# Designing a minibinder for a Streptomyces HEAT repeat protein

The target is a HEAT repeat domain-containing protein from Streptomyces.

Target sequence: MRAVERLVTIALSDESHPVRESALHATCAAATHHELPYRVVEPLAVAADDFEPVLLDYVLGILAATHDPAALPVVERFLRHPHPEVRRVAAEEVRELRRSRESARPTAGGSPDVRRICSA

Starting binder sequence: QDEFDEEFYRKAEKEFYETRDEDLEDLSDEEKKEFFRLGYEVFGPDNAPEFYESLSKLSKKDRKSFIKALL

Predicted structure:
């Protein structure tokens, strides 16, 4: 958990755009391997409006991979984003979060593929 | 658990050396062990190669800074 918190801090604060992207990519990978608590990635949600579209796609995937209902209203804001790629990613992640919530409990099926999302 | 940790560490180290040995040249043996241990802890055996490859896109300075910030 401590390493993921450091990755999130790097993504928010590093001067180097490639370093920030690598940190977000790594956070995405961690989110698919572990079910991260929303509080660990919540700083990304708070700062979401500050990310450019390429980085924002990573952020949306990370938030959705928590499967936390708190992520849903955050990702839903981006359904109307000016950039079409952000809208497309937001729509996919909203569907995934709604599917998780509607099942009443997490099951093995239907897990989001954050690696696929993060590879863009 | 210990068996998975050992095999993951060995696999991750092998893959990194086969592709990116120079990224580790400035790390002590202790730092290398901790770096590969963190890769296992954060990413698991299936995702660690992707993580190590993402570092190769960074400049040497940025890779060193990233690894040190993670340790």
């Amino acid at each position: 958990m401590r390493a993921v918190e450091r990755l999130v801090t790097i993504a928010l604060s590093d001067e180097s755009h490639p370093v920030r992207e690598s940190a977000l990519h790594a956070t995405c990978a961690a989110a698919t391997h572990h079910e991260l608590p929303y509080r660990v990635v919540e700083p990304l949600a708070v700062a979401a409006d500050d990310f450019e579209p390429v980085l924002l796609d990573y952020v949306l995937g990370i938030l959705a991979a928590t499967h936390d209902p708190a992520a849903l209203p955050v990702v839903e804001r981006f359904l109307r984003h000016p950039h079409p790629e952000v809208r497309r990613v937001a729509a996919e992640e909203v569907r995934e979060l709604r599917r998780s919530r509607e099942s009443a409990r997490p099951t093995a099926g239907g897990s989001p593929d954050v690696r696929r999302i993060c590879s863009a | 658990q210990d068996e998975f940790d050992e095999e993951f560490y060995r696999k991750a180290e092998k893959e990194f050396y086969e592709t990116r040995d120079e990224d580790l040249e400035d790390l002590s043996d202790e730092e290398k062990k901790e770096f590969f241990r963190l890769g296992y802890e954060v990413f698991g055996p299936d995702n660690a190669p992707e993580f190590y490859e993402s570092l190769s896109k960074l400049s040497k300075k940025d890779r060193k800074s990233f690894i040190k910030a993670l340790l």

Every structure and outcome described here is a computational prediction, and none has been measured in the laboratory.

## The binder's second and fourth helices and its loops

The first mutant is V42Q+A69D. In the starting binder, V42 of helix 2 rests on target A30 and hydrogen-bonds through its backbone to target H34, while A69 of helix 4 lies against target I10. According to the prediction, this mutant binds worse than the starting design, which remains the working design. It has no reliable docked position. Both swaps put polar groups against nonpolar surface, a plausible cost, although their effects cannot be separated.

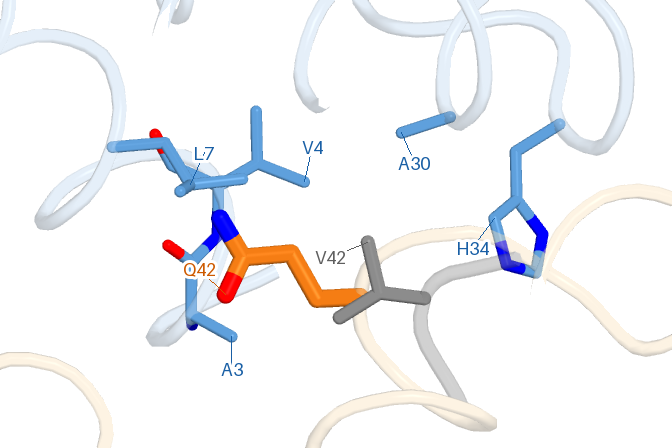
V42Q, laid onto the earlier design's pose near target A3, V4, L7, A30 and H34, with the old side chain gray, the new one orange and target residues blue. Only one of the repeated predictions is pictured each time, with dashes for its possible hydrogen bonds; the text follows the consensus of the predictions, so the two can differ.

L58P alters a binder loop whose leucine covers target P18, V19 and S22. Assuming the binder acquires this swap, the complex is expected to be less stable, and the leucine stays. The mutant cannot be placed on the target with confidence. Proline probably reaches too little of this patch and may also distort the loop.

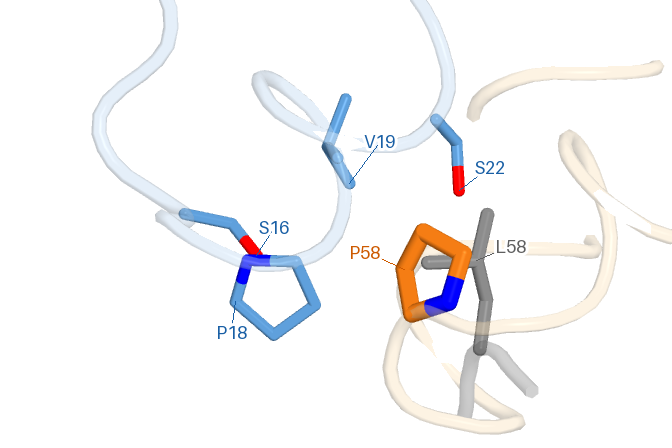
L58P, laid onto the earlier design's pose beside target S16, P18, V19 and S22.

The binder is next altered by L38F+D46L, at a helix 2 leucine that grazes target A3 and a loop aspartate that grazes target R115. Its predicted grip stays about as it was, and neither swap is kept. F38 settles against A3, L46 finds no lasting partner, and binder L70 gains contact with target I10. These small additions apparently bring little net benefit.

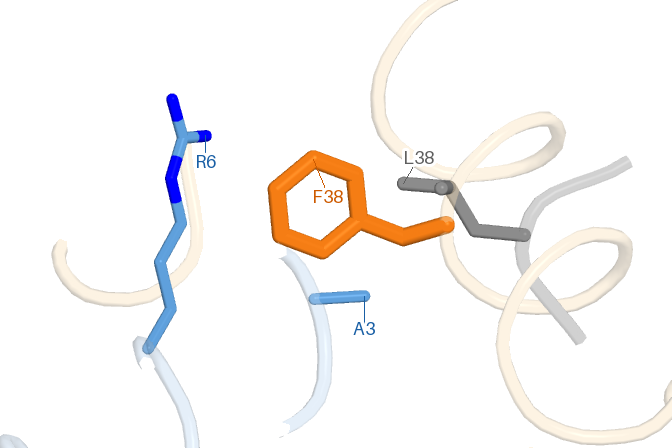
L38F beside target A3 and R6.

In E41T+F66L, the swaps replace binder E41, whose backbone bonds to target H34, and F66, which spans target L7, I10 and A23. Once they are introduced, the modelled interaction persists essentially unaltered, as does the working design. T41 preserves the bond, as a backbone contact readily allows. L66 touches only I10, suggesting that the ring's wider coverage is dispensable here.

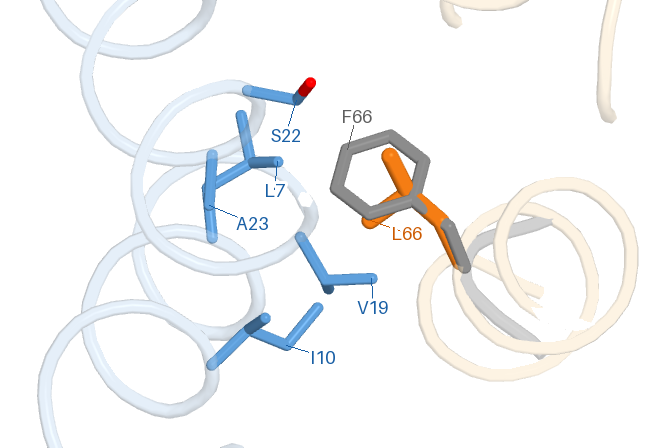
F66L among target L7, I10, V19, S22 and A23.

## The surfaces around target A26 and I10

F43L+S65R changes a helix 2 phenylalanine lying across target L7, A26, A29 and A30, and a helix 4 serine with no persistent target contact. Swapping in the pair is predicted to make a stronger binder, and this becomes the working design. L43 gives up L7 but retains the alanines, while R65 forms a salt bridge with target D14. The new charge pair is an attractive explanation, but leucine may also fit the shallow alanine surface better.

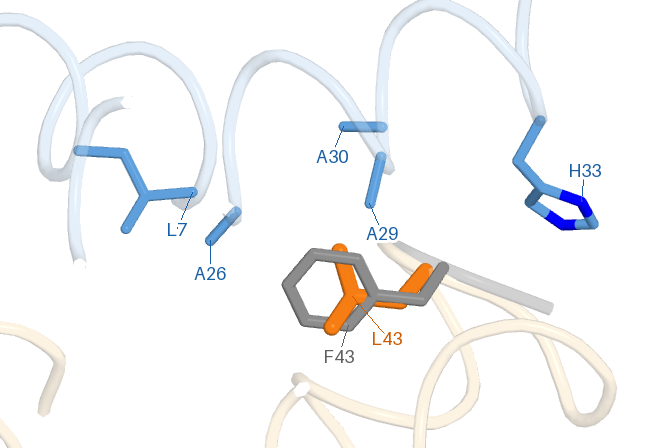
F43L near target L7, A26, A29, A30 and H33.

E50Q+L70M follows. Binder E50, in helix 3, has no regular partner, whereas L70 sits against target L7 and I10 and bonds through its backbone to R6. The prediction has this mutant binding much like the working design, so it is set aside. Q50 remains unengaged, and M70 keeps the leucine's contacts while adding target A3. One flexible hydrophobic side chain seems to serve as well as another.

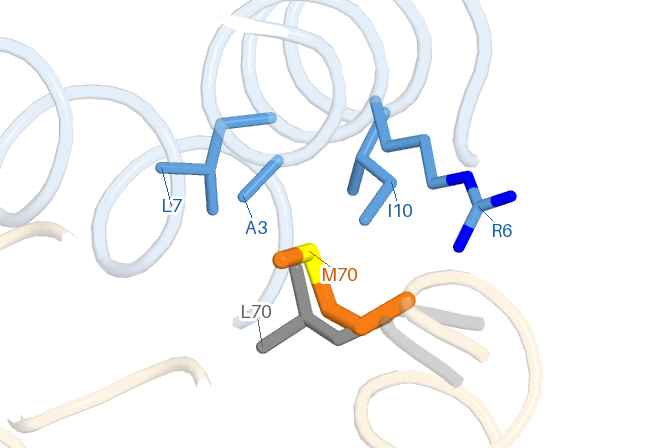
L70M beside target A3, R6, L7 and I10.

L43T+D62W replaces the binder's leucine on target A26, A29 and A30, together with a helix 4 aspartate that hydrogen-bonds to target S16 and leans on V19. With these swaps the complex is computed to be less stable, and both are discarded. No dependable binding arrangement emerges. Threonine offers less nonpolar surface, and tryptophan substitutes a bulky ring for a hydrogen-bond acceptor, so either could be responsible.

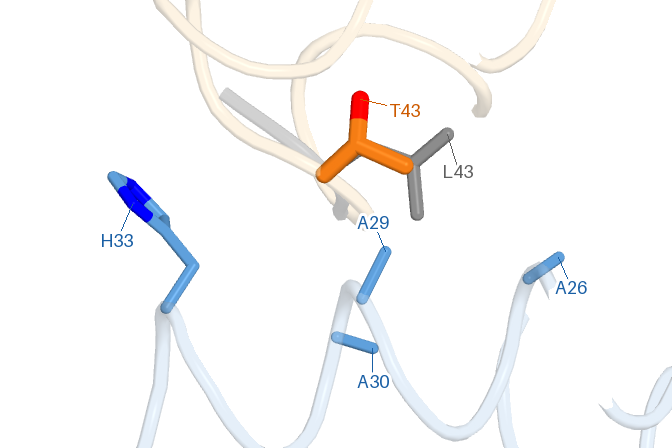
L43T near target A26, A29, A30 and H33.

The binder is then altered by F66Q alone, removing a ring that in the working design touches target L7, I10, V19, S22 and A23. Its predicted hold is roughly unchanged, and F66 is retained. Q66 trades that packing for a hydrogen bond to S22, which may compensate. As with the leucine mutant, this position seems less demanding than its broad footprint implies.

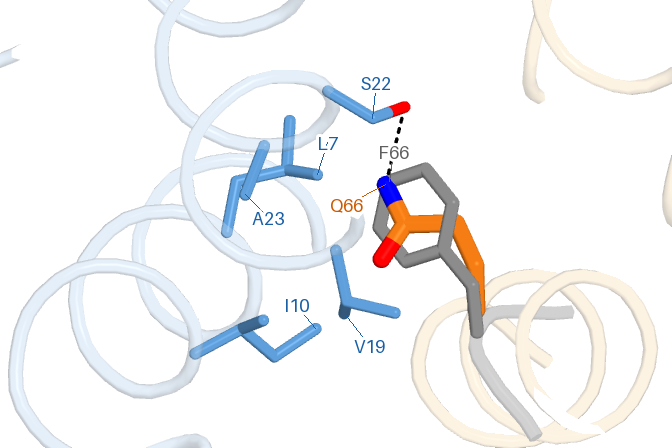
F66Q among target L7, I10, V19, S22 and A23.

E50K reverses the charge of a binder residue that has no consistent contact with the target. Once it is introduced, the computed interaction remains about the same, and the swap is not adopted. The lysine finds no steady partner either, which probably explains why charge matters so little here.

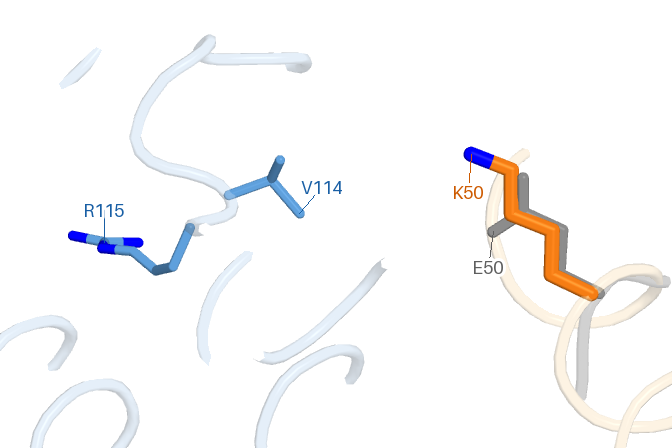
E50K with target V114 and R115.

F51V+A69M shrinks the helix 3 residue resting on target A26 and enlarges the helix 4 residue resting on I10. The pair is expected to leave an equally good binder, so the working design stands. V51 touches target H25 and A26, M69 stays on I10, and binder S54 gains a hydrogen bond to H25. Meanwhile, binder L43 loses target A30 and F66 loses V19, so gains and losses may cancel.

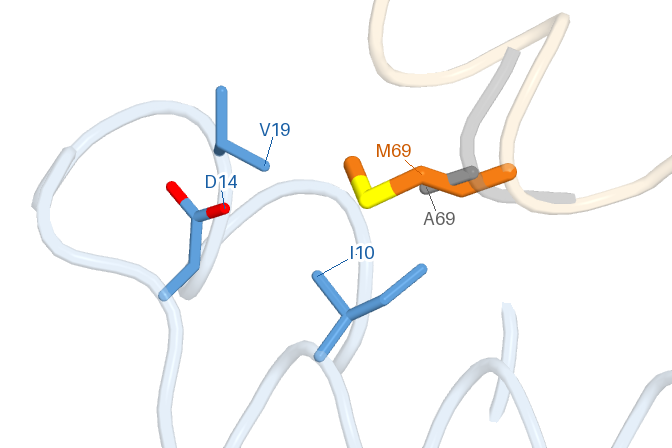
A69M near target I10, D14 and V19.

L43T+R65H again replaces the leucine on the target's alanine patch, now along with the arginine paired with target D14. According to the prediction, this mutant binds about as well as the working design, and it is not carried forward. T43 keeps A26 and A29, while H65 hydrogen-bonds to D14 and touches V19. Binder E50 and L70 also pick up target H25 and A3, respectively. Since threonine is tolerated here, D62W becomes the likelier cause of the earlier L43T+D62W result, although the backgrounds differ.

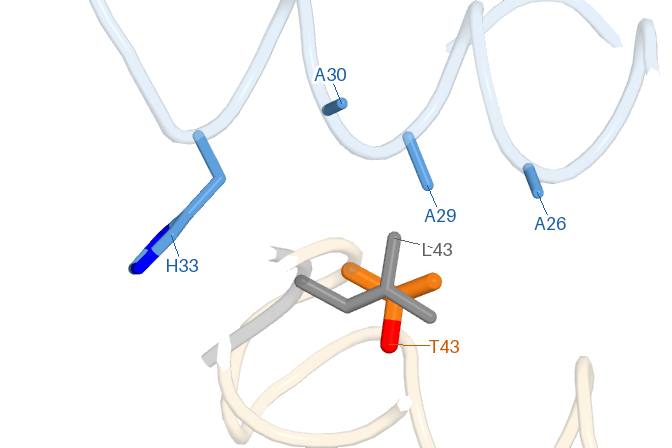
L43T, from the L43T+R65H mutant, beside target A26, A29, A30 and H33.

## The binder's first helix and the edges of the interface

D21A+D62E involves a helix 1 aspartate without lasting target contacts and the aspartate that meets target S16 and V19. Assuming the binder acquires both, the complex is predicted to be more stable, and they enter the working design. A21 remains unengaged, while E62 preserves the earlier contacts and also packs against S16. Its extra methylene may improve the fit, although an indirect contribution from D21A cannot be excluded.

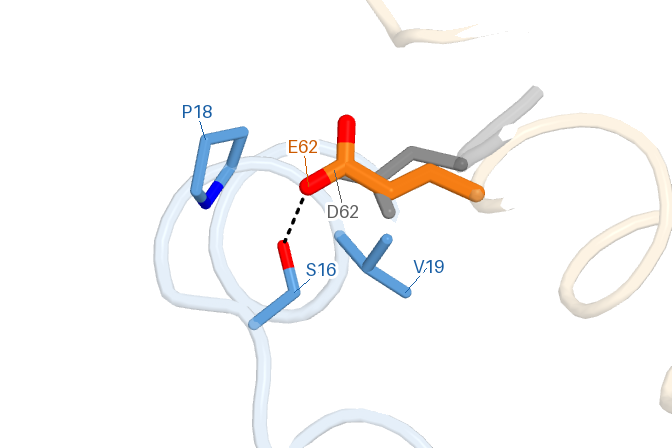
D62E beside target S16, P18 and V19.

The binder is next altered by V42A, at a valine that now touches target A3 and still makes the backbone bond to H34. The modelled grip tightens, and the swap is kept. A42 retains the bond but loses the A3 contact, so added packing is not the explanation. Alanine may stabilize helix 2 or relieve crowding, which would also fit the result for the larger glutamine in V42Q+A69D.

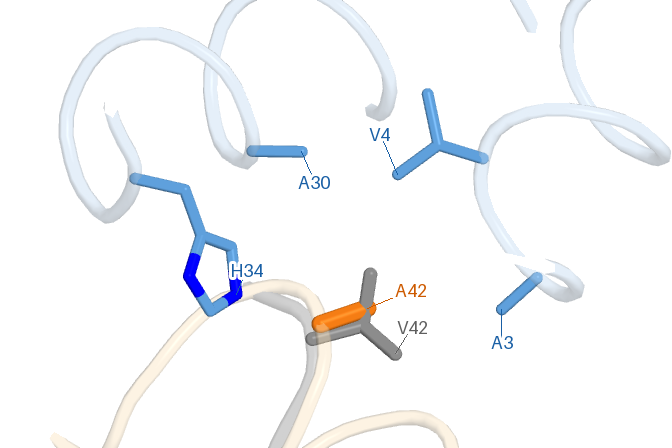
V42A near target A3, V4, A30 and H34.

E22D shortens a helix 1 glutamate of the binder that makes no sustained contact with the target. Once it is introduced, the predicted interaction weakens sharply, and E22 stays. D22 is likewise unengaged, and the only contact change is that binder E50 comes to rest on target H25. The contacts do not explain the loss, though aspartate's lower helix propensity might disturb the binder's fold.

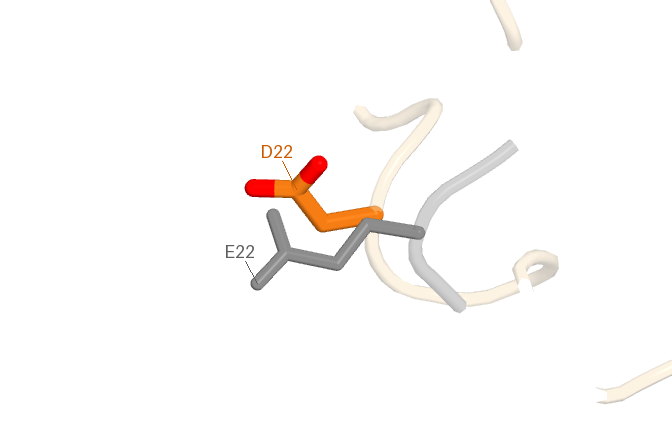
E22D, with no target residue close enough to be drawn.

F35L+L38I changes the binder's helix 2, where F35 has no stable target contact and L38 now lies against target A3. Swapping in the pair is expected to yield a stronger binder, and it becomes the working design. L35 stays off the target, I38 keeps A3, and binder S54 gains a hydrogen bond to target S22. The bond from A42 to target H34 disappears, as does the packing of L43 on A30 and of L70 on R6. The binder may be reseating slightly, but neither swap can be credited alone.

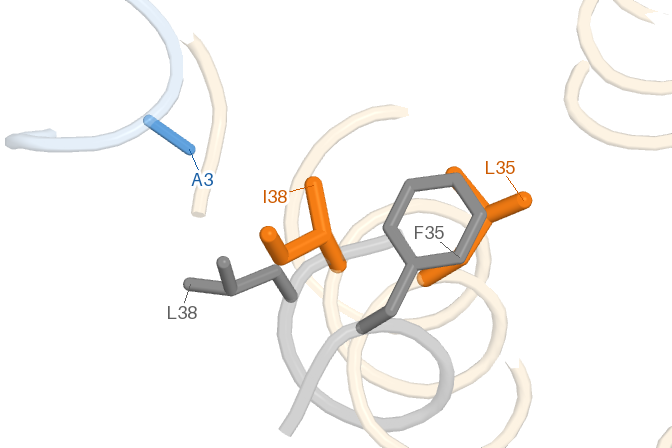
L38I and F35L, shown with target A3.

A69G removes the binder methyl group that rests on target I10. The prediction has this mutant binding worse than the working design, so alanine remains. G69 only brushes target R6 and I10, although binder N47 gains a hydrogen bond to the backbone of target A29. Lost packing and a more flexible helix are likely causes, consistent with methionine being tolerated here and the aspartate-containing mutant faring poorly.

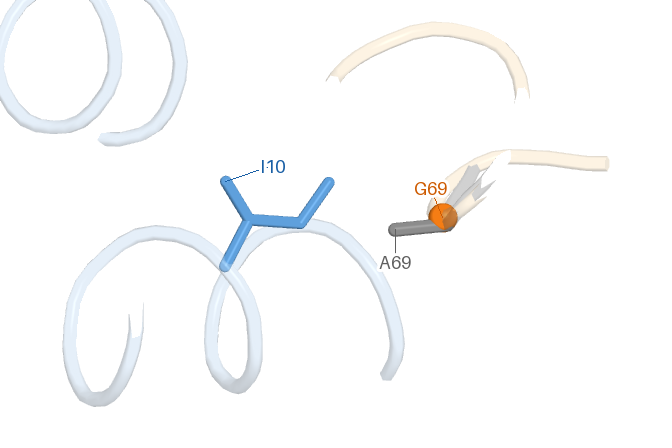
A69G beside target I10.

## The interface as a whole

The best design carries D21A, F35L, L38I, V42A, F43L, D62E and S65R. It is predicted to bind far better than the starting design, with a confidently modelled interface.

Final binder sequence: QDEFDEEFYRKAEKEFYETRAEDLEDLSDEEKKELFRIGYEALGPDNAPEFYESLSKLSKKERKRFIKALL

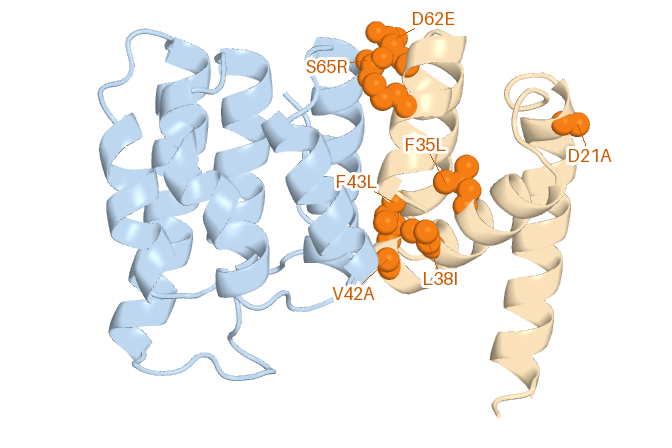
The final complex, with the target pale blue, the binder pale orange and side chains that differ from the start as orange spheres.

The predictions favor modest nonpolar side chains against the target's helices: binder I38 on A3, L43 on A26 and A29, L58 on P18 and V19, and A69 on I10, together with a small residue at position 42. Binder F51, F66 and L70 extend this surface but tolerate the replacements tried.

At the target's loop, the predictions favor binder E62 against S16 and a hydrogen-bond donor at position 65, such as arginine, against D14. Binder N47, E50 and S54 hydrogen-bond to target T32, H25 and S22, respectively, although position 50 appeared indifferent to charge when varied. The backbone of binder E41 bonds to target H34, and those of L70 and L71 to R6.

The clearest things to avoid, on these predictions, are proline at binder position 58, glycine at 69 and aspartate at 22, even though that last position makes no steady contact with the target. Glutamine at 42, aspartate at 69 and tryptophan at 62 are also suspect, but each was tried only alongside another swap.